# Mutational analysis of a minibinder against a tRNA-specific adenosine deaminase

The starting design was a 76-residue helical minibinder, modeled against the N-terminal helix and a neighboring strand of the tRNA-specific adenosine deaminase from Deferribacterales. All structures and effects on binding described here came from prediction, not laboratory measurement.

Target sequence: MDDIDLLFMKKTIQVAKRALKYDDVPIGAIVVMDGKIIASGYNRKKTTKNPLDHAEIIAMKKAARKIGDWRLNNCVLYSTLEPCIMCAGAILHYRIKRVVFGTLEPKFGGVVSNDRIFDIKTLNHRVEYEFGFFEEEIKGMMRDFFKKVRGKMC

Starting binder sequence: GLRRIALKLLAFMDGDEEAFREAIRLLRRMYRRSKDPRERELLRIMMNIGKVEHLARERGLEDQDDEDLYDEDEVV

Predicted complex (target, then binder):
């Protein structure tokens, strides 16, 4: 396991926790280029009232703005949770080199769990991917969030 | 090696302030001895991660995006 990926994933978890201040699902993402974090994002869809404002989308938009180019082909995206089909499609459009995610999303995950978007053979861009980082910590954080939401509604 | 340093940095990120000093000590020693350009690059990346985290805590900027801290001349 790449020791650098462990450190950046721990940072991604720190970023994810910021979503809790806005009562949003604690999902975070960072974009790394040349060993440096160039952008970060966390779920903000309640605040922005936009269901497309996933952590991954926010982070990649910021990275593209900082670089001045939508092509993030020298970048690694870290995400706490497996990207859904929407975000996996966006990752392809941004030309992300590599994706690292913490744990699977069995219901909506588009990389490994279901659609396996990056493995489609007719694509003109290949995305490398790995997962399995801090799975119990991330799952715990998600469970704690949804317990609060259910208790609040009761 | 690199794994031990990563574990010290993870401990630092979880609140163990003394782990930072040990991590930096080990990084400097290993960097000085290494002749492998790939290993040296990994050590430099780890050092930057640790220094940026440390800087954020010193300035009370834990909620600020790290990318702003990487732009400072004194991170490396």

The binder's first and third helices laid Leu9, Leu10, Met13, Leu42, Ile45, Met46 and Ile49 over a hydrophobic patch around target Ile4, Leu7 and Phe8, with salt bridges at its rim. An acidic loop and the fourth helix reached toward target Arg18, Lys21, Lys62, Lys66 and the strand around Ile37. Each step mutated the baseline, meaning the highest-ranked design up to that point.

## Step 1: L9F

The modeled complex suggested that L9F greatly loosened binding relative to the starting design. In the binder's first helix, Leu9 had rested against target Leu7, whereas Phe9 only grazed it. The rigid ring probably fitted this site less well than a branched aliphatic chain, and Leu9 was retained.

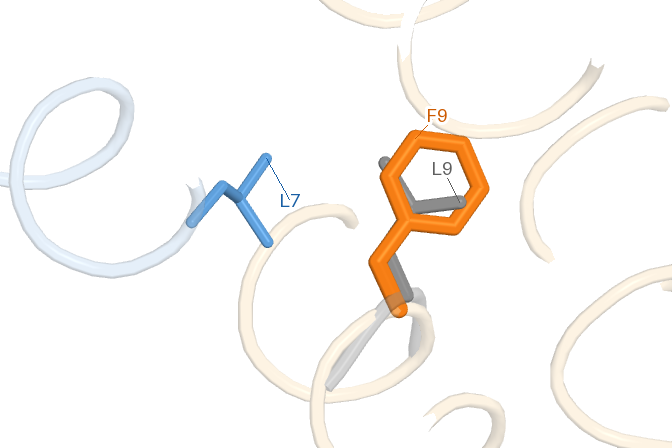
L9F beside target Leu7, with the old side chain in gray, the new one in orange and the target residue in blue. Dashes in these pictures mark polar contacts in a single prediction; the text follows the consensus of the predictions, so the two can differ.

## Step 2: L42R

L42R seemed to enhance predicted affinity. Leu42, in the binder's third helix, had lain against target Ile4. Arg42 preserved that contact and added a salt bridge to target Asp2, while binder Arg3 gained a hydrogen bond to the backbone of target Met1. Arginine plausibly suited the edge of the patch because its aliphatic stem could cover a nonpolar neighbor while its charged tip reached an acid. This variant became the baseline.

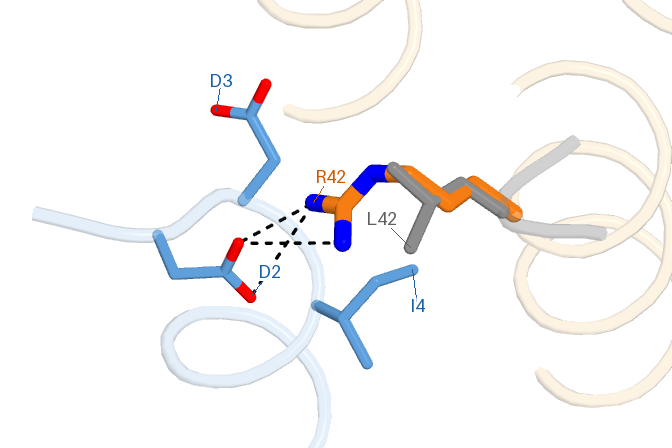
L42R with target Asp2, Asp3 and Ile4.

## Step 3: L2M+E41R+Y70A

The next change was L2M+E41R+Y70A, and the predicted hold was neither appreciably tighter nor looser. Binder positions 2 and 41 remained in marginal contact, near target Asp3 and Asp34 respectively. In the fourth helix, Ala70 gave up the contacts that Tyr70 had made with target Lys36 and Ile37. The ring therefore appeared dispensable, although compensation among the mutations could not be excluded. The baseline was kept.

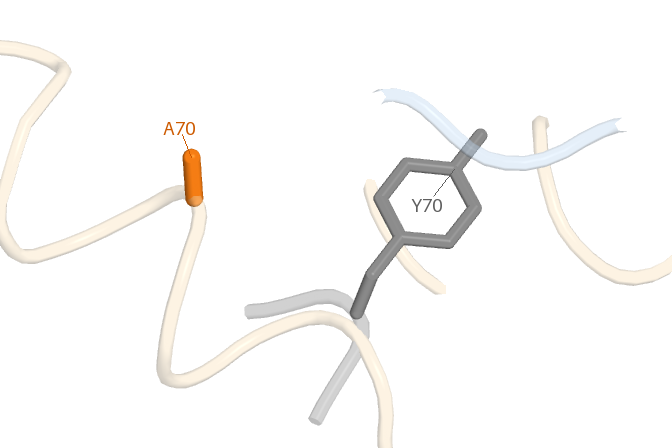
Y70A, with the old binder superimposed on the new pose and no target residue near enough to draw.

## Step 4: M13Q

With M13Q, the binder's computed hold on the target loosened. In the baseline, Met13 of the first helix lay along target Lys10 and Lys11 and made a backbone hydrogen bond with target Gln14. Gln13 kept only the Lys10 contact, although binder Arg3 newly met target Leu6. A polar amide was presumably a poorer cover for the lysines' hydrocarbon stems, and methionine stayed.

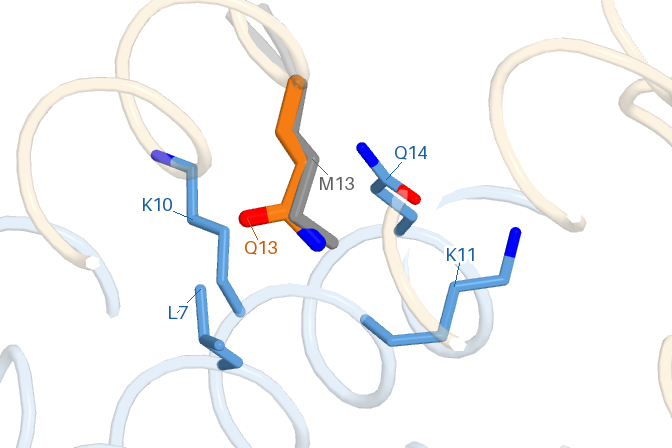
M13Q among target Leu7, Lys10, Lys11 and Gln14.

## Step 5: L2T+D14W+E62S

If L2T+D14W+E62S were made, the prediction indicated, binding would probably be compromised. Binder Asp14, in the first helix, had formed a salt bridge with target Lys10 despite lying near the like-charged target Glu137, and Trp14 found no lasting partner. In the binder's loop, Ser62 lost the backbone hydrogen bond that Glu62 had made with target Arg18. Binder Thr2 gained a hydrogen bond to target Asp3, and binder Arg3 a contact with target Leu6. The lost salt bridge was a plausible cause but was not isolated, and the set was dropped.

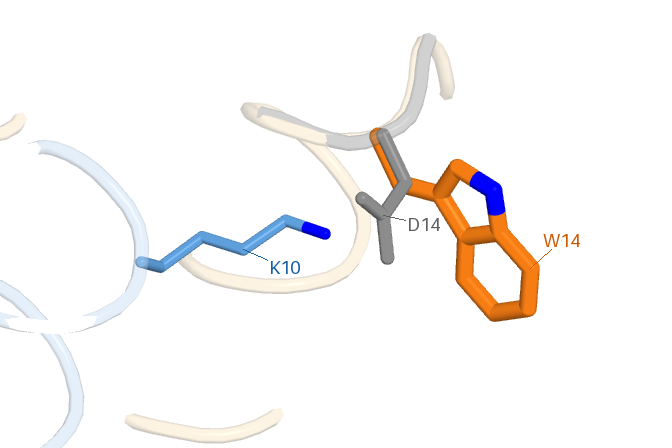
D14W beside target Lys10.

## Step 6: M46L+E53D+R57K

As a variant of the baseline, M46L+E53D+R57K was predicted to be a weaker binder. All three mutations shortened side chains on the binder's third helix. Leu46 still met target Leu7 but no longer Ile4, and Asp53 kept the salt bridge to target Lys11 but lost the hydrogen bond to target Gln14. Lys57 also gave up a faint contact with that glutamine. Reduced reach may have been the common problem, and none was carried forward.

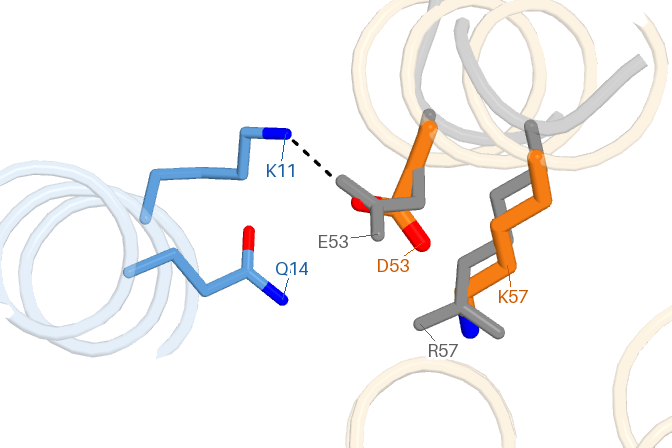
E53D and R57K with target Lys11 and Gln14.

## Step 7: I49V+E53L+Q64D

Modeling suggested that I49V+E53L+Q64D loosened binding severely. On the binder's third helix, Val49 still contacted target Leu7 and Phe8. Leu53 lay against target Lys10 and Lys11 but could supply neither glutamate's salt bridge to Lys11 nor its hydrogen bond to Gln14. In the loop, binder positions 64 and 62 lost their backbone hydrogen bonds with target Arg18. Binder Asp66 also parted from target Ile37, and binder Asp71 from target Lys66. The penalty probably reflected this widespread erosion of mostly polar contacts, and the baseline stood.

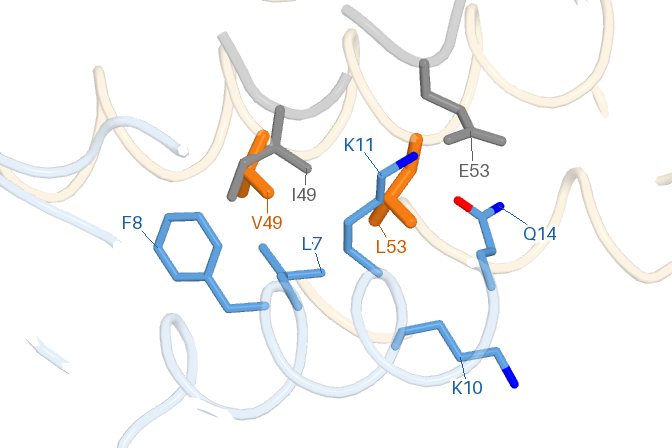
E53L and I49V with target Leu7, Phe8, Lys10, Lys11 and Gln14.

## Step 8: R42E+L43A+I49F

R42E+L43A+I49F appeared to diminish predicted affinity drastically. In the baseline's third helix, Arg42 had engaged target Asp2 and Ile4, Ile49 had covered target Leu7 and Phe8, and Leu43 had made no regular contact. The variant could not be placed reliably, so its contacts were unknown. Repulsion between binder Glu42 and target Asp2 was one possibility and weaker packing within the binder another, but no single mutation could be blamed. The variant was set aside.

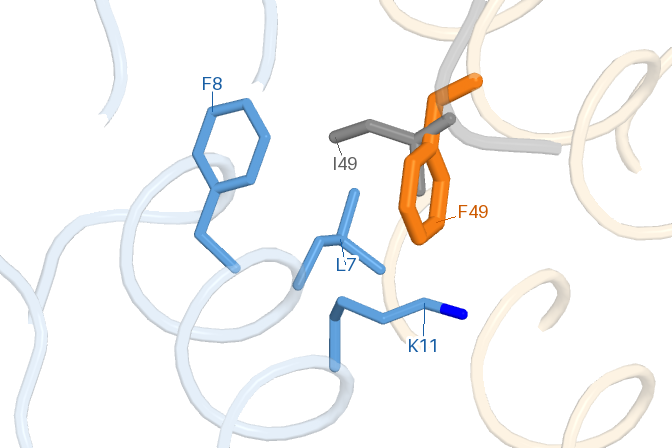
I49F with target Leu7, Phe8 and Lys11, shown by overlaying the variant on the earlier design's pose.

## Step 9: A6H

The mutation was A6H, and its effect on the modeled hold was a marked loosening. Ala6, in the binder's first helix, had sat against target Asp3. His6 kept that contact and added a hydrogen bond, but neighboring binder Arg3 lost its hydrogen bonds with target Met1 and Asp3, along with its close fit against Asp3. The larger ring seemed to cost more through crowding than its new bond repaid, so alanine remained.

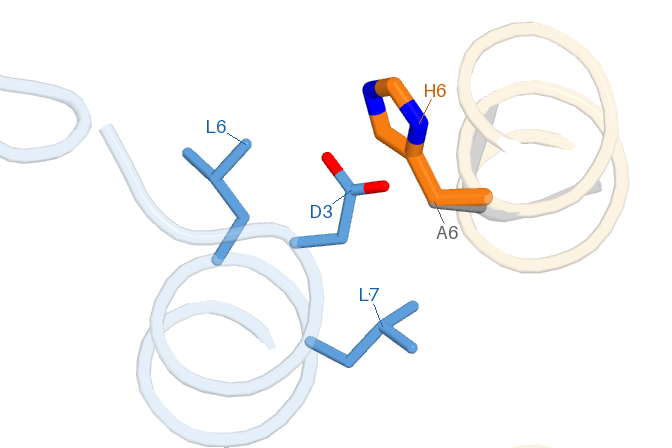
A6H with target Asp3, Leu6 and Leu7.

## Step 10: Y70R

With Y70R, the predicted hold was essentially unchanged. Binder Arg70 did not reproduce the tyrosine's contacts with target Lys36 and Ile37, and the salt bridge from binder Asp71 to target Lys66 disappeared. Together with step 3, this implied that this part of the fourth helix contributed little. The mutation was not adopted.

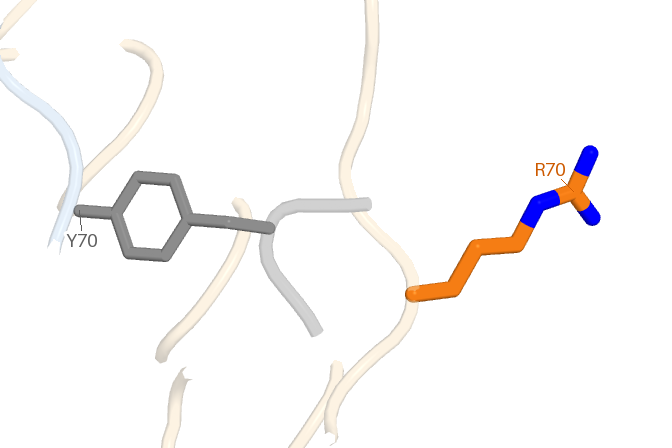
Y70R, with the old binder aligned to the new pose and no target residue within drawing range.

## Step 11: E62Y

If E62Y were made, binding would be expected to remain largely untouched. Both Glu62 and Tyr62, in the binder's loop, formed a backbone hydrogen bond with target Arg18. Such a bond requires no particular side-chain group, which may explain why losing the charge was tolerated. The baseline kept Glu62.

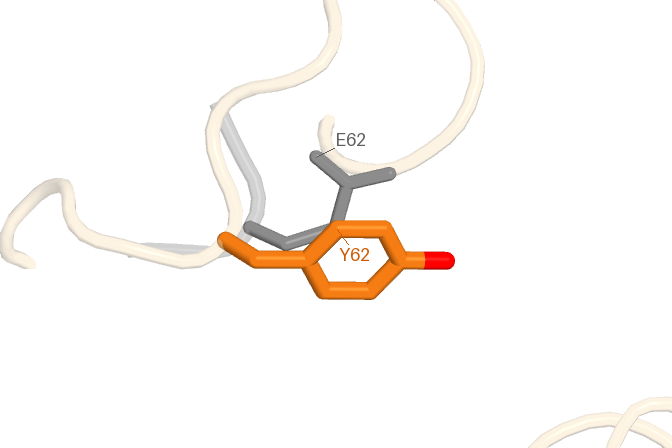
E62Y, with no target residue close enough to be shown.

## Step 12: E41R

The single mutant E41R was predicted to bind about as effectively as the baseline. Glu41, on the binder's third helix, had only brushed target Asp34, and Arg41 skimmed Asp34 and Gly35 without forming a salt bridge. As in step 3, the position seemed too peripheral for its charge to matter, and the mutation was left out.

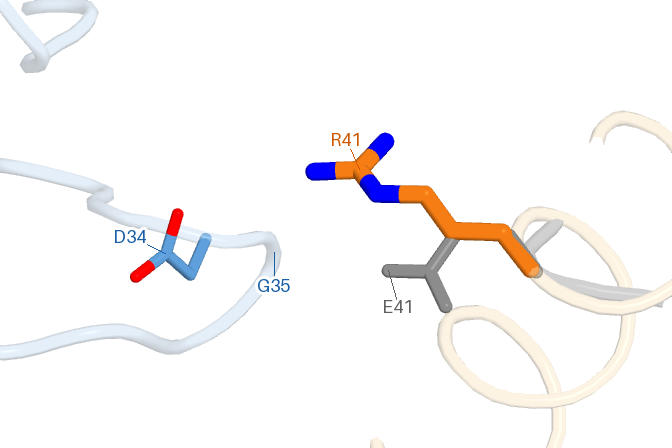
E41R near target Asp34 and Gly35.

## Step 13: M46F+D63E+E67M

The modeled complex indicated that M46F+D63E+E67M loosened binding substantially. Binder Glu67, in the fourth helix, had rested on target Ile38 and Ala39 and hydrogen-bonded to Ser40, whereas Met67 made no persistent contact. In the loop, Glu63 lost the salt bridge that Asp63 had made with target Lys21. Phe46 contacted target Asp3 as well as Ile4 and Leu7, but the pose shifted, separating binder Asp66 from its pairing with target Lys11 and from Ile37, and binder Tyr70 from target Lys36. Lost polar anchors, added bulk at position 46 or both could have been responsible. The baseline was retained.

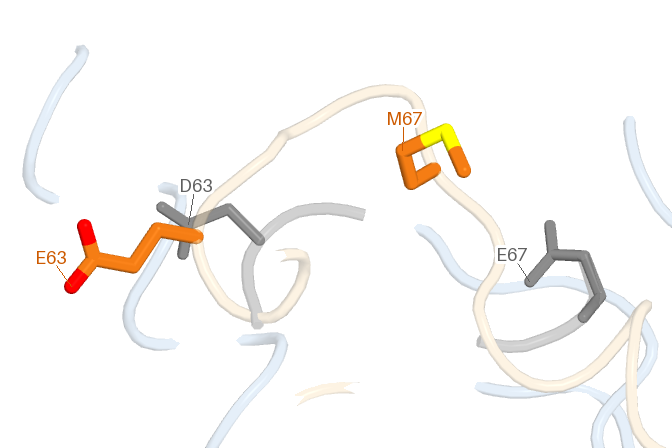
E67M and D63E, with the old binder overlaid on the new pose and no target residue near enough to include.

## Step 14: E74Y

E74Y seemed to leave computed affinity roughly intact. Neither Glu74 nor Tyr74, in the binder's C-terminal tail, engaged the target consistently, which probably accounted for the neutral result. The mutation was not carried forward.

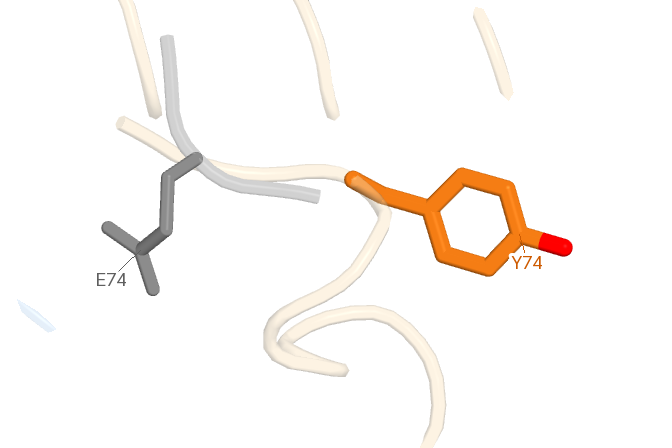
E74Y, with the old binder placed on the new pose and no target residue close enough to draw.

## Step 15: R3Y+M46P+D63Q

For R3Y+M46P+D63Q, the predicted effect was a far looser hold. In the baseline, binder Arg3 had engaged target Met1 and Asp3, Met46 had covered target Ile4 and Leu7, and Asp63 had paired with target Lys21. No dependable arrangement emerged for the variant, so any explanation rested on general chemistry. Tyrosine and glutamine lacked the charges needed for the original salt bridges, and proline, having no backbone amide hydrogen, may have distorted the third helix. All three mutations were discarded.

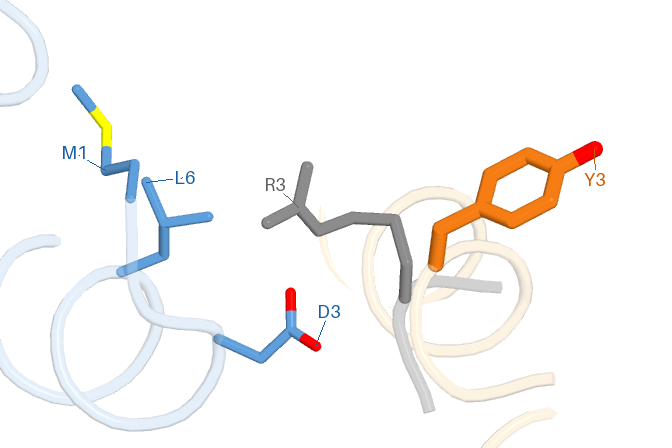
R3Y with target Met1, Asp3 and Leu6, the variant being superimposed on the earlier design's pose.

## Step 16: L27A+I49F+D66T

With L27A+I49F+D66T, the binder's predicted hold tightened. Phe49 kept the isoleucine's contacts with target Leu7 and Phe8 and extended to Lys11. In the loop, Thr66 surrendered the aspartate's salt bridges to target Lys11 and Arg18 and its contact with Ile37. Position 27, in the second helix, stayed clear of the target.

The surrounding contacts also rearranged. Binder Glu53 settled against target Lys11 but lost its hydrogen bond to Gln14, and binder Glu67 reached target Ile37. Backbone hydrogen bonding with target Arg18 passed from binder Glu62 and Gln64 to Asp63. Broader coverage by the aromatic ring might have helped, but I49F was never tested alone and had also been part of the unfavorable set in step 8. The three mutations entered the baseline together.

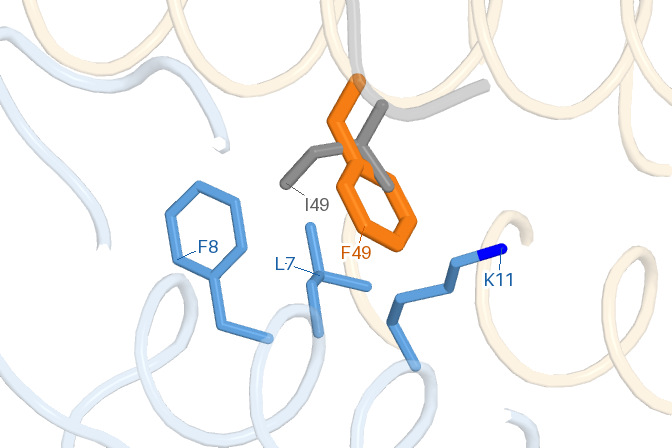
I49F against target Leu7, Phe8 and Lys11.

## Step 17: R42P

If R42P were made in this baseline, binding would be expected to suffer severely. Binder Arg42 had paired with target Asp2 and lain against Ile4, while the proline variant could not be positioned with any certainty. Proline removed the positive charge and probably disturbed the third helix as well. Arg42 was kept.

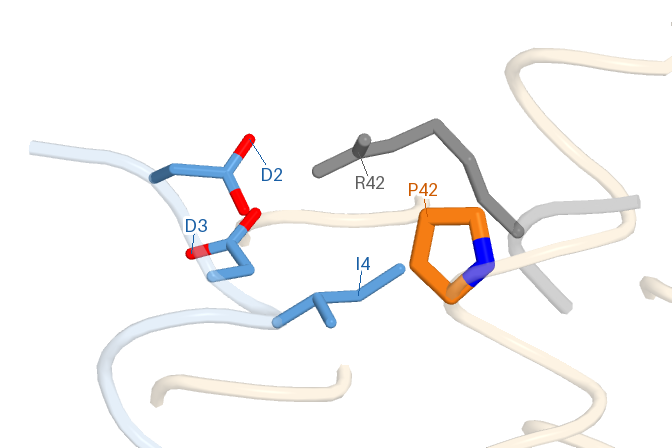
R42P with target Asp2, Asp3 and Ile4, shown with the variant aligned to the earlier design's pose.

## The final design and the target's preferences

The best design overall carried L27A+L42R+I49F+D66T. It ranked far above the starting design, and its interface was predicted with confidence.

Final binder sequence: GLRRIALKLLAFMDGDEEAFREAIRLARRMYRRSKDPRERERLRIMMNFGKVEHLARERGLEDQDTEDLYDEDEVV

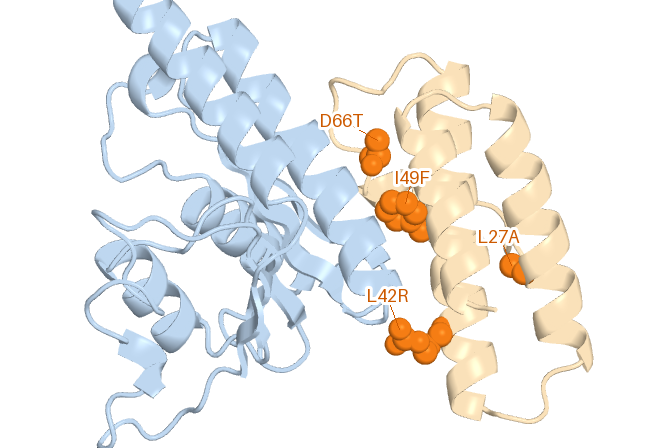
The whole final complex, with the target in pale blue, the binder in pale orange and the side chains that differ from the start as orange spheres.

The predictions favored a hydrophobic face over target Ile4, Leu7, Phe8 and the adjacent lysine stems. On the binder, this meant leucine at position 9, methionine at 13 and a small residue at 6. Leu10 and Ile45 also belonged to this face but were never varied, while support for Met46 and Phe49 came only from combined mutations.

Around that face, the predictions favored complementary charges. The clearest case was binder Arg42 opposite target Asp2. Combined mutations also pointed to keeping binder Arg3 near target Asp3, binder Asp14, Glu53 and Asp63 near target Lys10, Lys11 and Lys21 respectively, and binder Glu67 at the strand around target Ser40. Binder Asp65 bridged target Arg18 and Lys62 but went untested. Not every salt bridge appeared necessary, since the best design did without those of Asp66.

Binder positions 41, 62, 70 and 74 tolerated substitution without predicted gain. The predictions argued against rings at positions 6 and 9, a polar amide at 13 and proline in the third helix, and, less directly, against an acid at 42 or the removal of several polar anchors at once.